Engineer: The target is a flavin reductase-like domain protein from Pseudomonadota, and the binder is a 64-residue minibinder.

Target: MQTREAFRSAQRRLAATVAVITAGQGEDAVGITATAVTSVSMDPPSLLVCVNRAASLHAVVAATGRFRVTYLRADQPEVARSFSGGRPQAERFGSAGWRLDGDGGPALDEALAACVCELEEAVDFGTHTIFVGRVAQAETGDGRPLLYCDGVFGELAA

Starting binder: QTFLERFKSLKYIEDMYALMDEMVAALEKSDHPLAAALIEKAKRIYTEDEMEEFFKEGDEILAQ

Backbone model:
Amino acid sequence: MQTREAFRSAQRRLAATVAVITAGQGEDAVGITATAVTSVSMDPPSLLVCVNRAASLHAVVAATGRFRVTYLRADQPEVARSFSGGRPQAERFGSAGWRLDGDGGPALDEALAACVCELEEAVDFGTHTIFVGRVAQAETGDGRPLLYCDGVFGELAA
Amino acid sequence: QTFLERFKSLKYIEDMYALMDEMVAALEKSDHPLAAALIEKAKRIYTEDEMEEFFKEGDEILAQ
């Protein structure tokens, strides 16, 4: 399909901040590396995430109504990568400074920023669900953002 | 449709990572002598070019 391929090519050029979306607690904790995160409103503070309906994160967010969005620093591409490669979910949190008791889901020490979200709306479209979250808590840290563009991790120029 | 063909239609990194998980699960069921090495390689992949090579290799293993 010409439109589908053209859209993919265009979207690859879009630089996006890399995040990890987490949900659940303890041995039920899950997470995904994601770029489909966008702020929505300041009144109330809100964001959305687009989650594949097949992802284990999807069922946990739908069931608990809470999730955490953690934005990564430019020096944390290993954290982004840890959510790939077929690793069991329990192993995915073991290679970095994750705390499994975080509100809304596992929390990363020394992240660029993080938002704890309460699920407000869920809208299904195609292969994904748009979860709109009301931001209950937000934190910021130091550093520059990890980006994803043209199939590679990157960072802002100095 | 091969894994490589499916991969080339994705644009979100999270969907590409999920497809890697599917390939790893398929490789875990394989008796092919190179399957285990490819599963370990998946843990070190960073770029889409590396993902593309991974899916190409996996398709070849699973075809045998």
């Amino acid at each position: 399909m010409q439109t589908r391929e053209a859209f993919r090519s265009a979207q690859r050029r879009l630089a996006a901040t890399v995040a990890v979306i987490t949900a659940g607690q303890g041995e039920d904790a899950v997470g995904i590396t994601a770029t489909a995160v966008t702020s929505v409103s300041m009144d109330p503070p809100s964001l959305l995430v687009c989650v594949n309906r097949a992802a284990s994160l999807h069922a946990v967010v739908a069931a608990t109504g809470r999730f955490r969005v953690t934005y990564l620093r430019a020096d944390q591409p290993e954290v982004a990568r840890s959510f790939s490669g077929g690793r069991p979910q329990a192993e995915r949190f073991g290679s970095a400074g994750w705390r499994l008791d975080g509100d809304g889901g596992p929390a990363l020490d020394e992240a660029l920023a993080a938002c704890v979200c309460e699920l407000e709306e869920a809208v299904d479209f195609g292969t994904h669900t748009i979860f709109v979250g009301r931001v209950a808590q937000a934190e910021t840290g130091d550093g520059r953002p990890l980006l994803y563009c043209d199939g590679v991790f990157g960072e802002l120029a100095a | 449709q091969t894994f490589l063909e499916r991969f080339k239609s994705l644009k979100y990194i999270e969907d590409m990572y999920a497809l890697m998980d599917e390939m790893v699960a398929a490789l875990e069921k394989s008796d092919h002598p190179l399957a285990a090495a490819l599963i370990e390689k998946a843990k070190r992949i960073y770029t889409e070019d590396e993902m593309e090579e991974f899916f190409k290799e996996g398709d070849e293993i699973l075809a045998q």

What is the site like?

Analyst: It spans helices, strands and loops, mixing arginines, aromatics and small residues. All structures and binding outcomes here are computed, not measured.

Engineer: What does I13V do? Binder Ile13, in helix 2, rests against the target's Tyr148 and Phe153.

Analyst: It is predicted to be tolerated, with no gain, so the starting design remains the current lead. Valine loses Phe153 but keeps Tyr148, which apparently suffices.

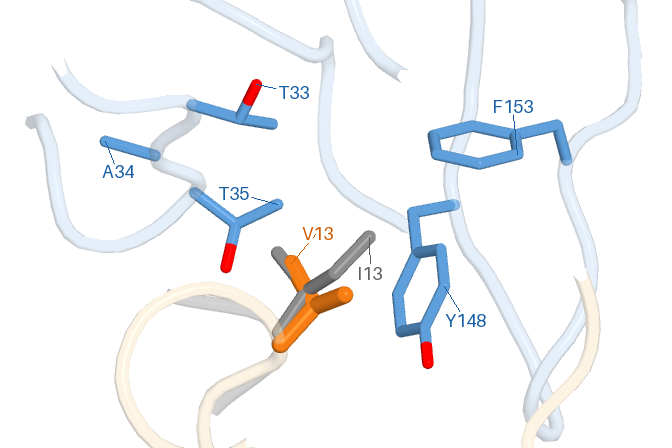
I13V near target Tyr148 and Phe153, with the old side chain gray, the new one orange and target residues blue. Dashes in these pictures mark polar contacts in a single prediction; the description keeps to bonds found in a majority of the models.

Engineer: And E14K? Binder Glu14 touches target Ala34 and hydrogen-bonds to the backbone of Thr35.

Analyst: The variant scores far below the lead, with no reliable binding pose. Lysine cannot accept a hydrogen bond from a backbone amide, which probably matters here.

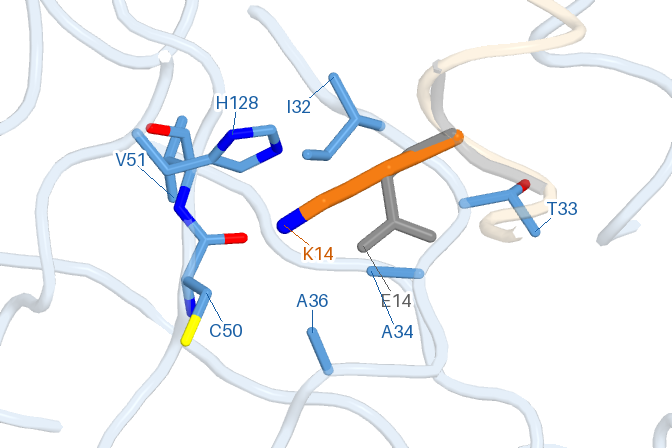
E14K overlaid on the lead's pose, near target Ala34, Ala36 and His128.

Engineer: How about I13S, at the isoleucine touching the target's aromatic pair?

Analyst: Predicted binding is much weaker, and the binder cannot be placed with confidence. Small, polar serine likely lacks the nonpolar surface that even valine offers those rings.

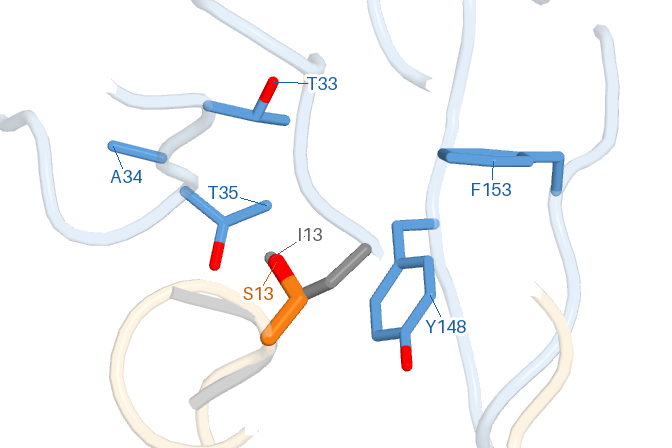
I13S with target Tyr148 and Phe153.

Engineer: What about F7L/I45L? Binder Phe7 only grazes target Arg8, and binder Ile45 only grazes Arg81.

Analyst: It scores level with the lead and is not kept. Both leucines remain peripheral, and binder Glu48 loses contact with target Tyr148 at no evident cost.

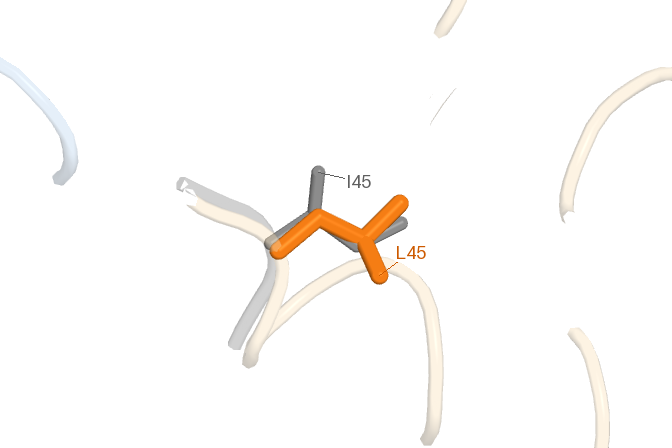
I45L, with no target residue near enough to draw.

Engineer: Take I13L/A18L. Binder Ile13 meets the aromatic pair, while Ala18 has no consistent partner.

Analyst: This outperforms the lead in silico and replaces it. Leu13 keeps both rings, Leu18 reaches target Asn52, Ala54 and Ala55, and binder Glu14 gains a hydrogen bond to Thr35. Filling empty space at 18 plausibly helps, but neither substitution is isolated.

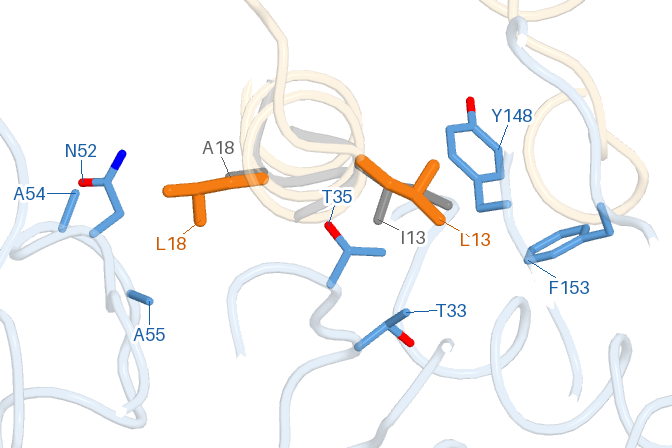
I13L/A18L among target Asn52, Ala54, Ala55, Tyr148 and Phe153.

Engineer: And L13P/E14D? Binder Leu13 covers the two rings, and Glu14 touches target Ala34 and hydrogen-bonds to Thr35 and Ala36.

Analyst: The modelled interaction gets much weaker. Pro13 keeps only Tyr148, and Asp14 touches target Ile32 without those hydrogen bonds. Aspartate may be too short despite its matching charge, and proline may disturb the helix; their effects cannot be separated.

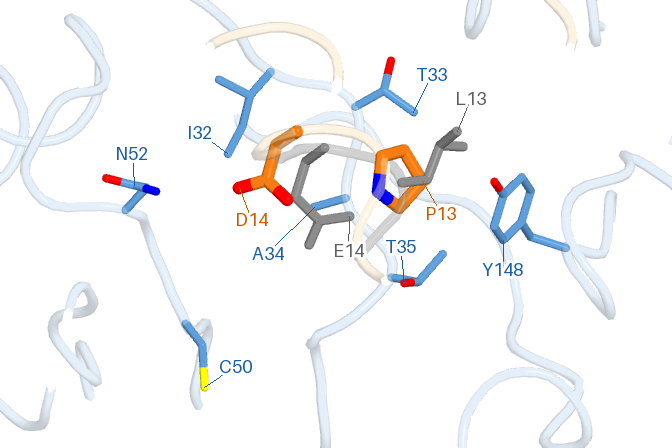
L13P/E14D near target Ile32, Thr35 and Tyr148.

Engineer: What happens with Y12L? Binder Tyr12, in a loop, lies against target Ala36 and His128.

Analyst: It is predicted to bind more tightly and becomes the current lead. Leucine keeps only Ala36, while binder Lys11 gains packing against target Arg8, and Asp21 against Gly86. A smaller side chain may let the binder settle better.

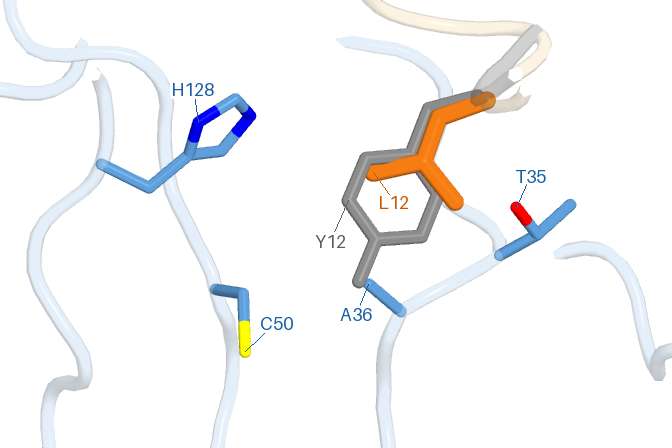
Y12L beside target Ala36 and His128.

Engineer: How does D21H fare? Binder Asp21 touches target Gly86, hydrogen-bonds to its backbone and forms a salt bridge with Arg92.

Analyst: It is predicted to be severely damaging, and no dependable pose emerges. Histidine is bulkier and lacks the negative charge, so it probably suits neither the loop nor the arginine.

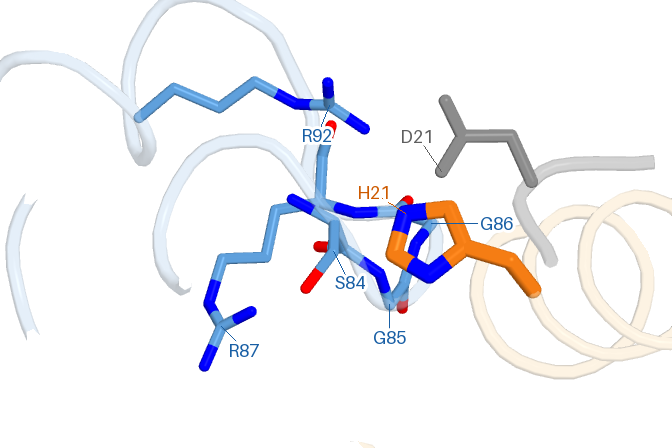
D21H overlaid on the lead's pose, near target Gly86 and Arg92.

Engineer: And Y17H? Binder Tyr17 sits against target Thr33, Arg81 and Ser84.

Analyst: That underperforms the lead in silico. Histidine keeps Thr33 and Ser84 but loses Arg81, suggesting that the smaller, more polar ring fills this space less well.

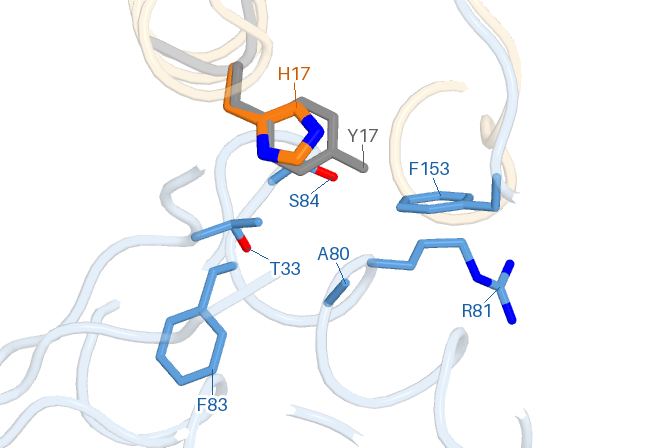
Y17H among target Thr33, Arg81 and Ser84.

Engineer: What about L10A? Binder Leu10 hydrogen-bonds to target Arg8 through its backbone.

Analyst: Predicted binding is essentially unchanged, so the lead stays. Alanine makes the same bond, which presumably needs no particular side chain.

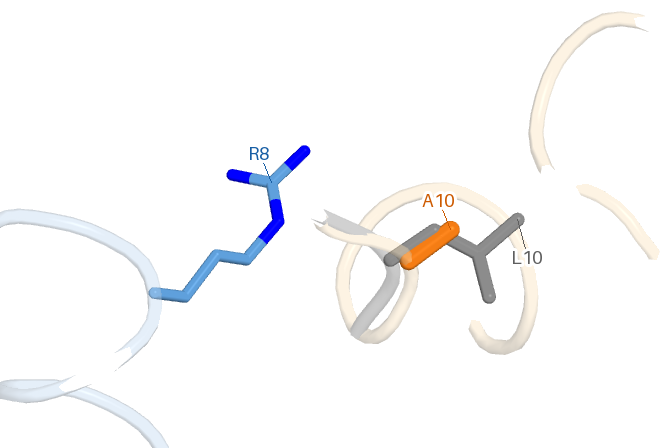
L10A beside target Arg8.

Engineer: Consider F7H/A42G. Binder Phe7 skims target Arg8, and Ala42, in helix 3, touches target Gly85.

Analyst: It scores far below the lead, without a trustworthy pose. Glycine removes a methyl group and can loosen a helix, while histidine might disrupt the binder's own packing in a way leucine does not. Either or both could be responsible.

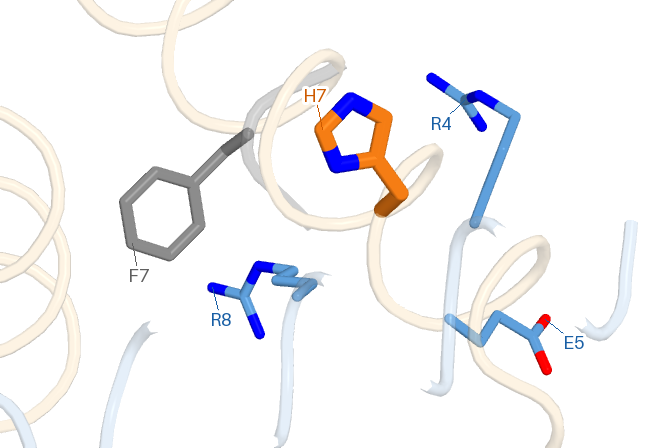
F7H overlaid on the lead's pose, near target Arg4, Glu5 and Arg8.

Engineer: And L18I/D21E? Binder Leu18 touches target Asn52, Ala54 and Ala55, while Asp21 engages Gly86 and Arg92.

Analyst: The pair is predicted to bind more weakly. Ile18 loses Ala54. Glu21 keeps the salt bridge but shifts to Gly85, giving up the Gly86 hydrogen bond, and binder Val24 also leaves Gly86. Shape and reach seem to matter, though neither substitution can be singled out.

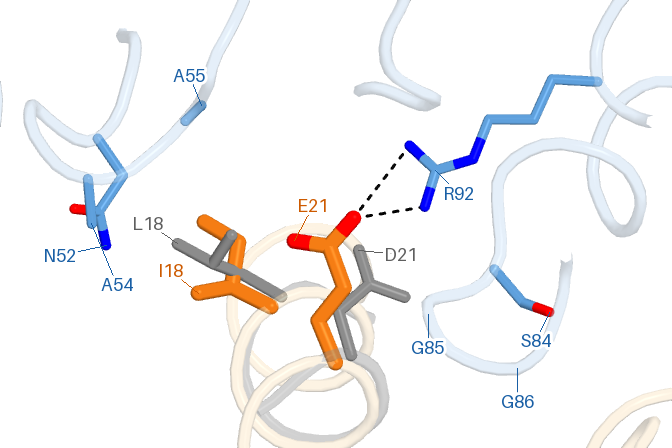
L18I/D21E with target Asn52, Ala54, Ala55, Gly85, Gly86 and Arg92.

Engineer: What does Y46Q do? Binder Tyr46, in a loop, touches target Pro77, Arg81 and Phe153, and hydrogen-bonds to Arg81.

Analyst: It is predicted to be advantageous and is carried forward. Glutamine keeps only the packing against Arg81, while binder Glu48 regains its hydrogen bond to target Tyr148. With so much contact lost, the gain has no clear explanation.

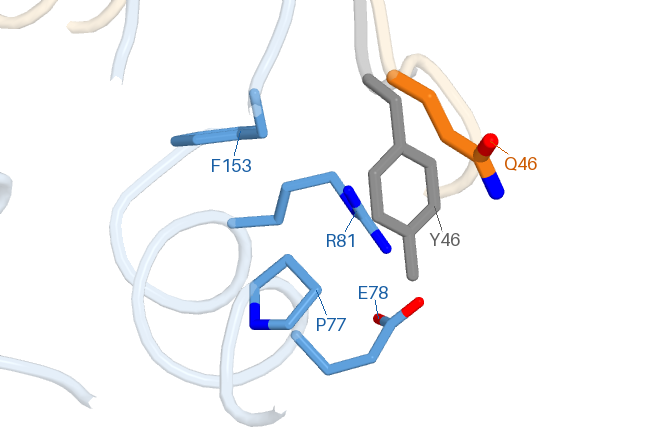
Y46Q near target Pro77, Arg81 and Phe153.

Engineer: How about D21N? Binder Asp21 still bonds to the target's Gly86 backbone and pairs with Arg92.

Analyst: The modelled interaction gets weaker. Asparagine hydrogen-bonds to the Gly85 and Gly86 backbone and to Arg92, but cannot form a salt bridge. Since its size is nearly the same, the missing charge is the likely cause.

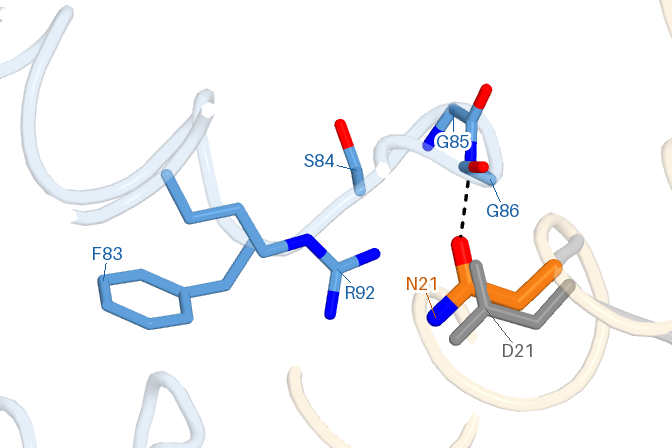
D21N with target Gly85, Gly86 and Arg92.

Engineer: And K11T? Binder Lys11 lies against the target's Phe7, Arg8 and Gln11.

Analyst: It scores above the current lead and takes its place. Threonine keeps the same partners, and the binder's own Phe7 gains a backbone hydrogen bond to target Arg8. Removing a positive charge beside that arginine may help.

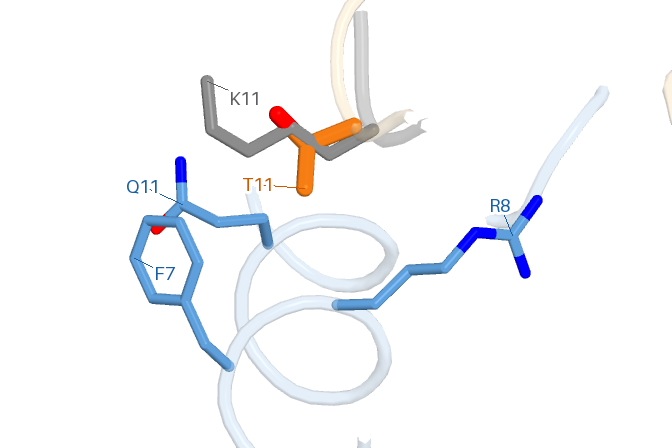
K11T against target Phe7, Arg8 and Gln11.

Engineer: What about K8Y? Binder Lys8 uses its backbone to hydrogen-bond to target Arg8.

Analyst: It performs about the same in silico and is not adopted. The backbone bond persists, probably explaining the tolerance. Binder Ser9 gains a hydrogen bond to target Arg4, while Glu48 loses packing against Arg12.

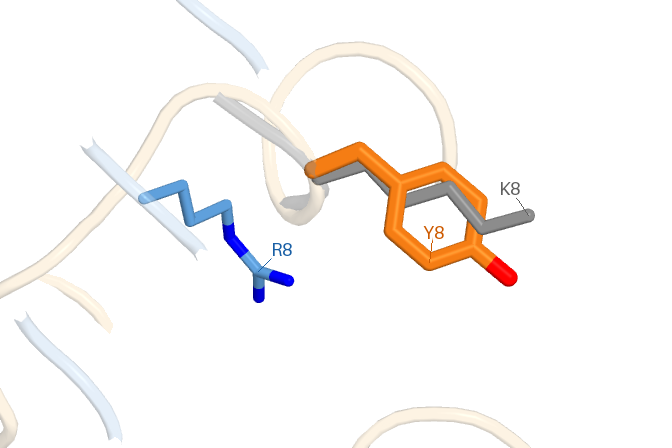
K8Y beside target Arg8.

Engineer: Which design is best overall?

Analyst: The one carrying K11T/Y12L/I13L/A18L/Y46Q. It is predicted to bind far more tightly than the start, with a confidently modelled interface.

Its sequence: QTFLERFKSLTLLEDMYLLMDEMVAALEKSDHPLAAALIEKAKRIQTEDEMEEFFKEGDEILAQ

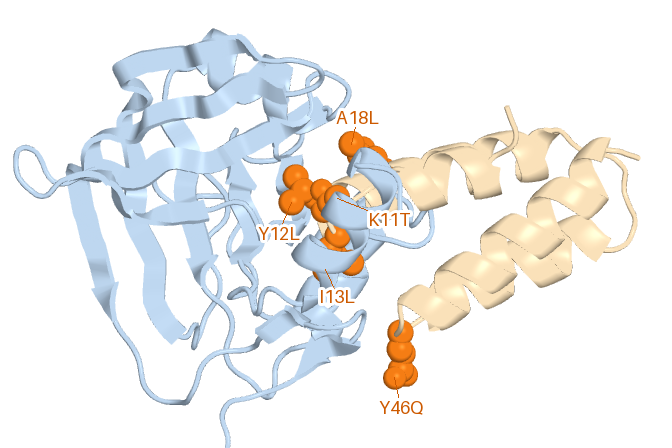
The final complex, with the target pale blue, the binder pale orange and side chains that differ from the start as orange spheres.

Engineer: So what does this target want from a binder?

Analyst: The predictions favor a helix 2 that combines well-placed acids with nonpolar packing. That means glutamate at binder position 14 for target Thr35 and Ala36, and aspartate at 21 for Gly86 and Arg92. Position 13 suits an aliphatic side chain against Tyr148 and Phe153, 17 suits tyrosine against Thr33 and Ser84, and the best design has leucine at 18 against Asn52 and Ala55.

In the binder's loops, Thr11, Leu12 and Gln46 are favored over the larger originals. Positions 8 and 10 bond through their backbones and look permissive. Binder Asp15 bonds to target Asn52 and His128, and Glu48 pairs with Arg8 and Arg12, though neither is tested by substitution.

The predictions argue against serine at 13, lysine at 14, histidine at 17 and neutral replacements at 21. L13P/E14D, F7H/A42G and L18I/D21E are also disfavored, as pairs.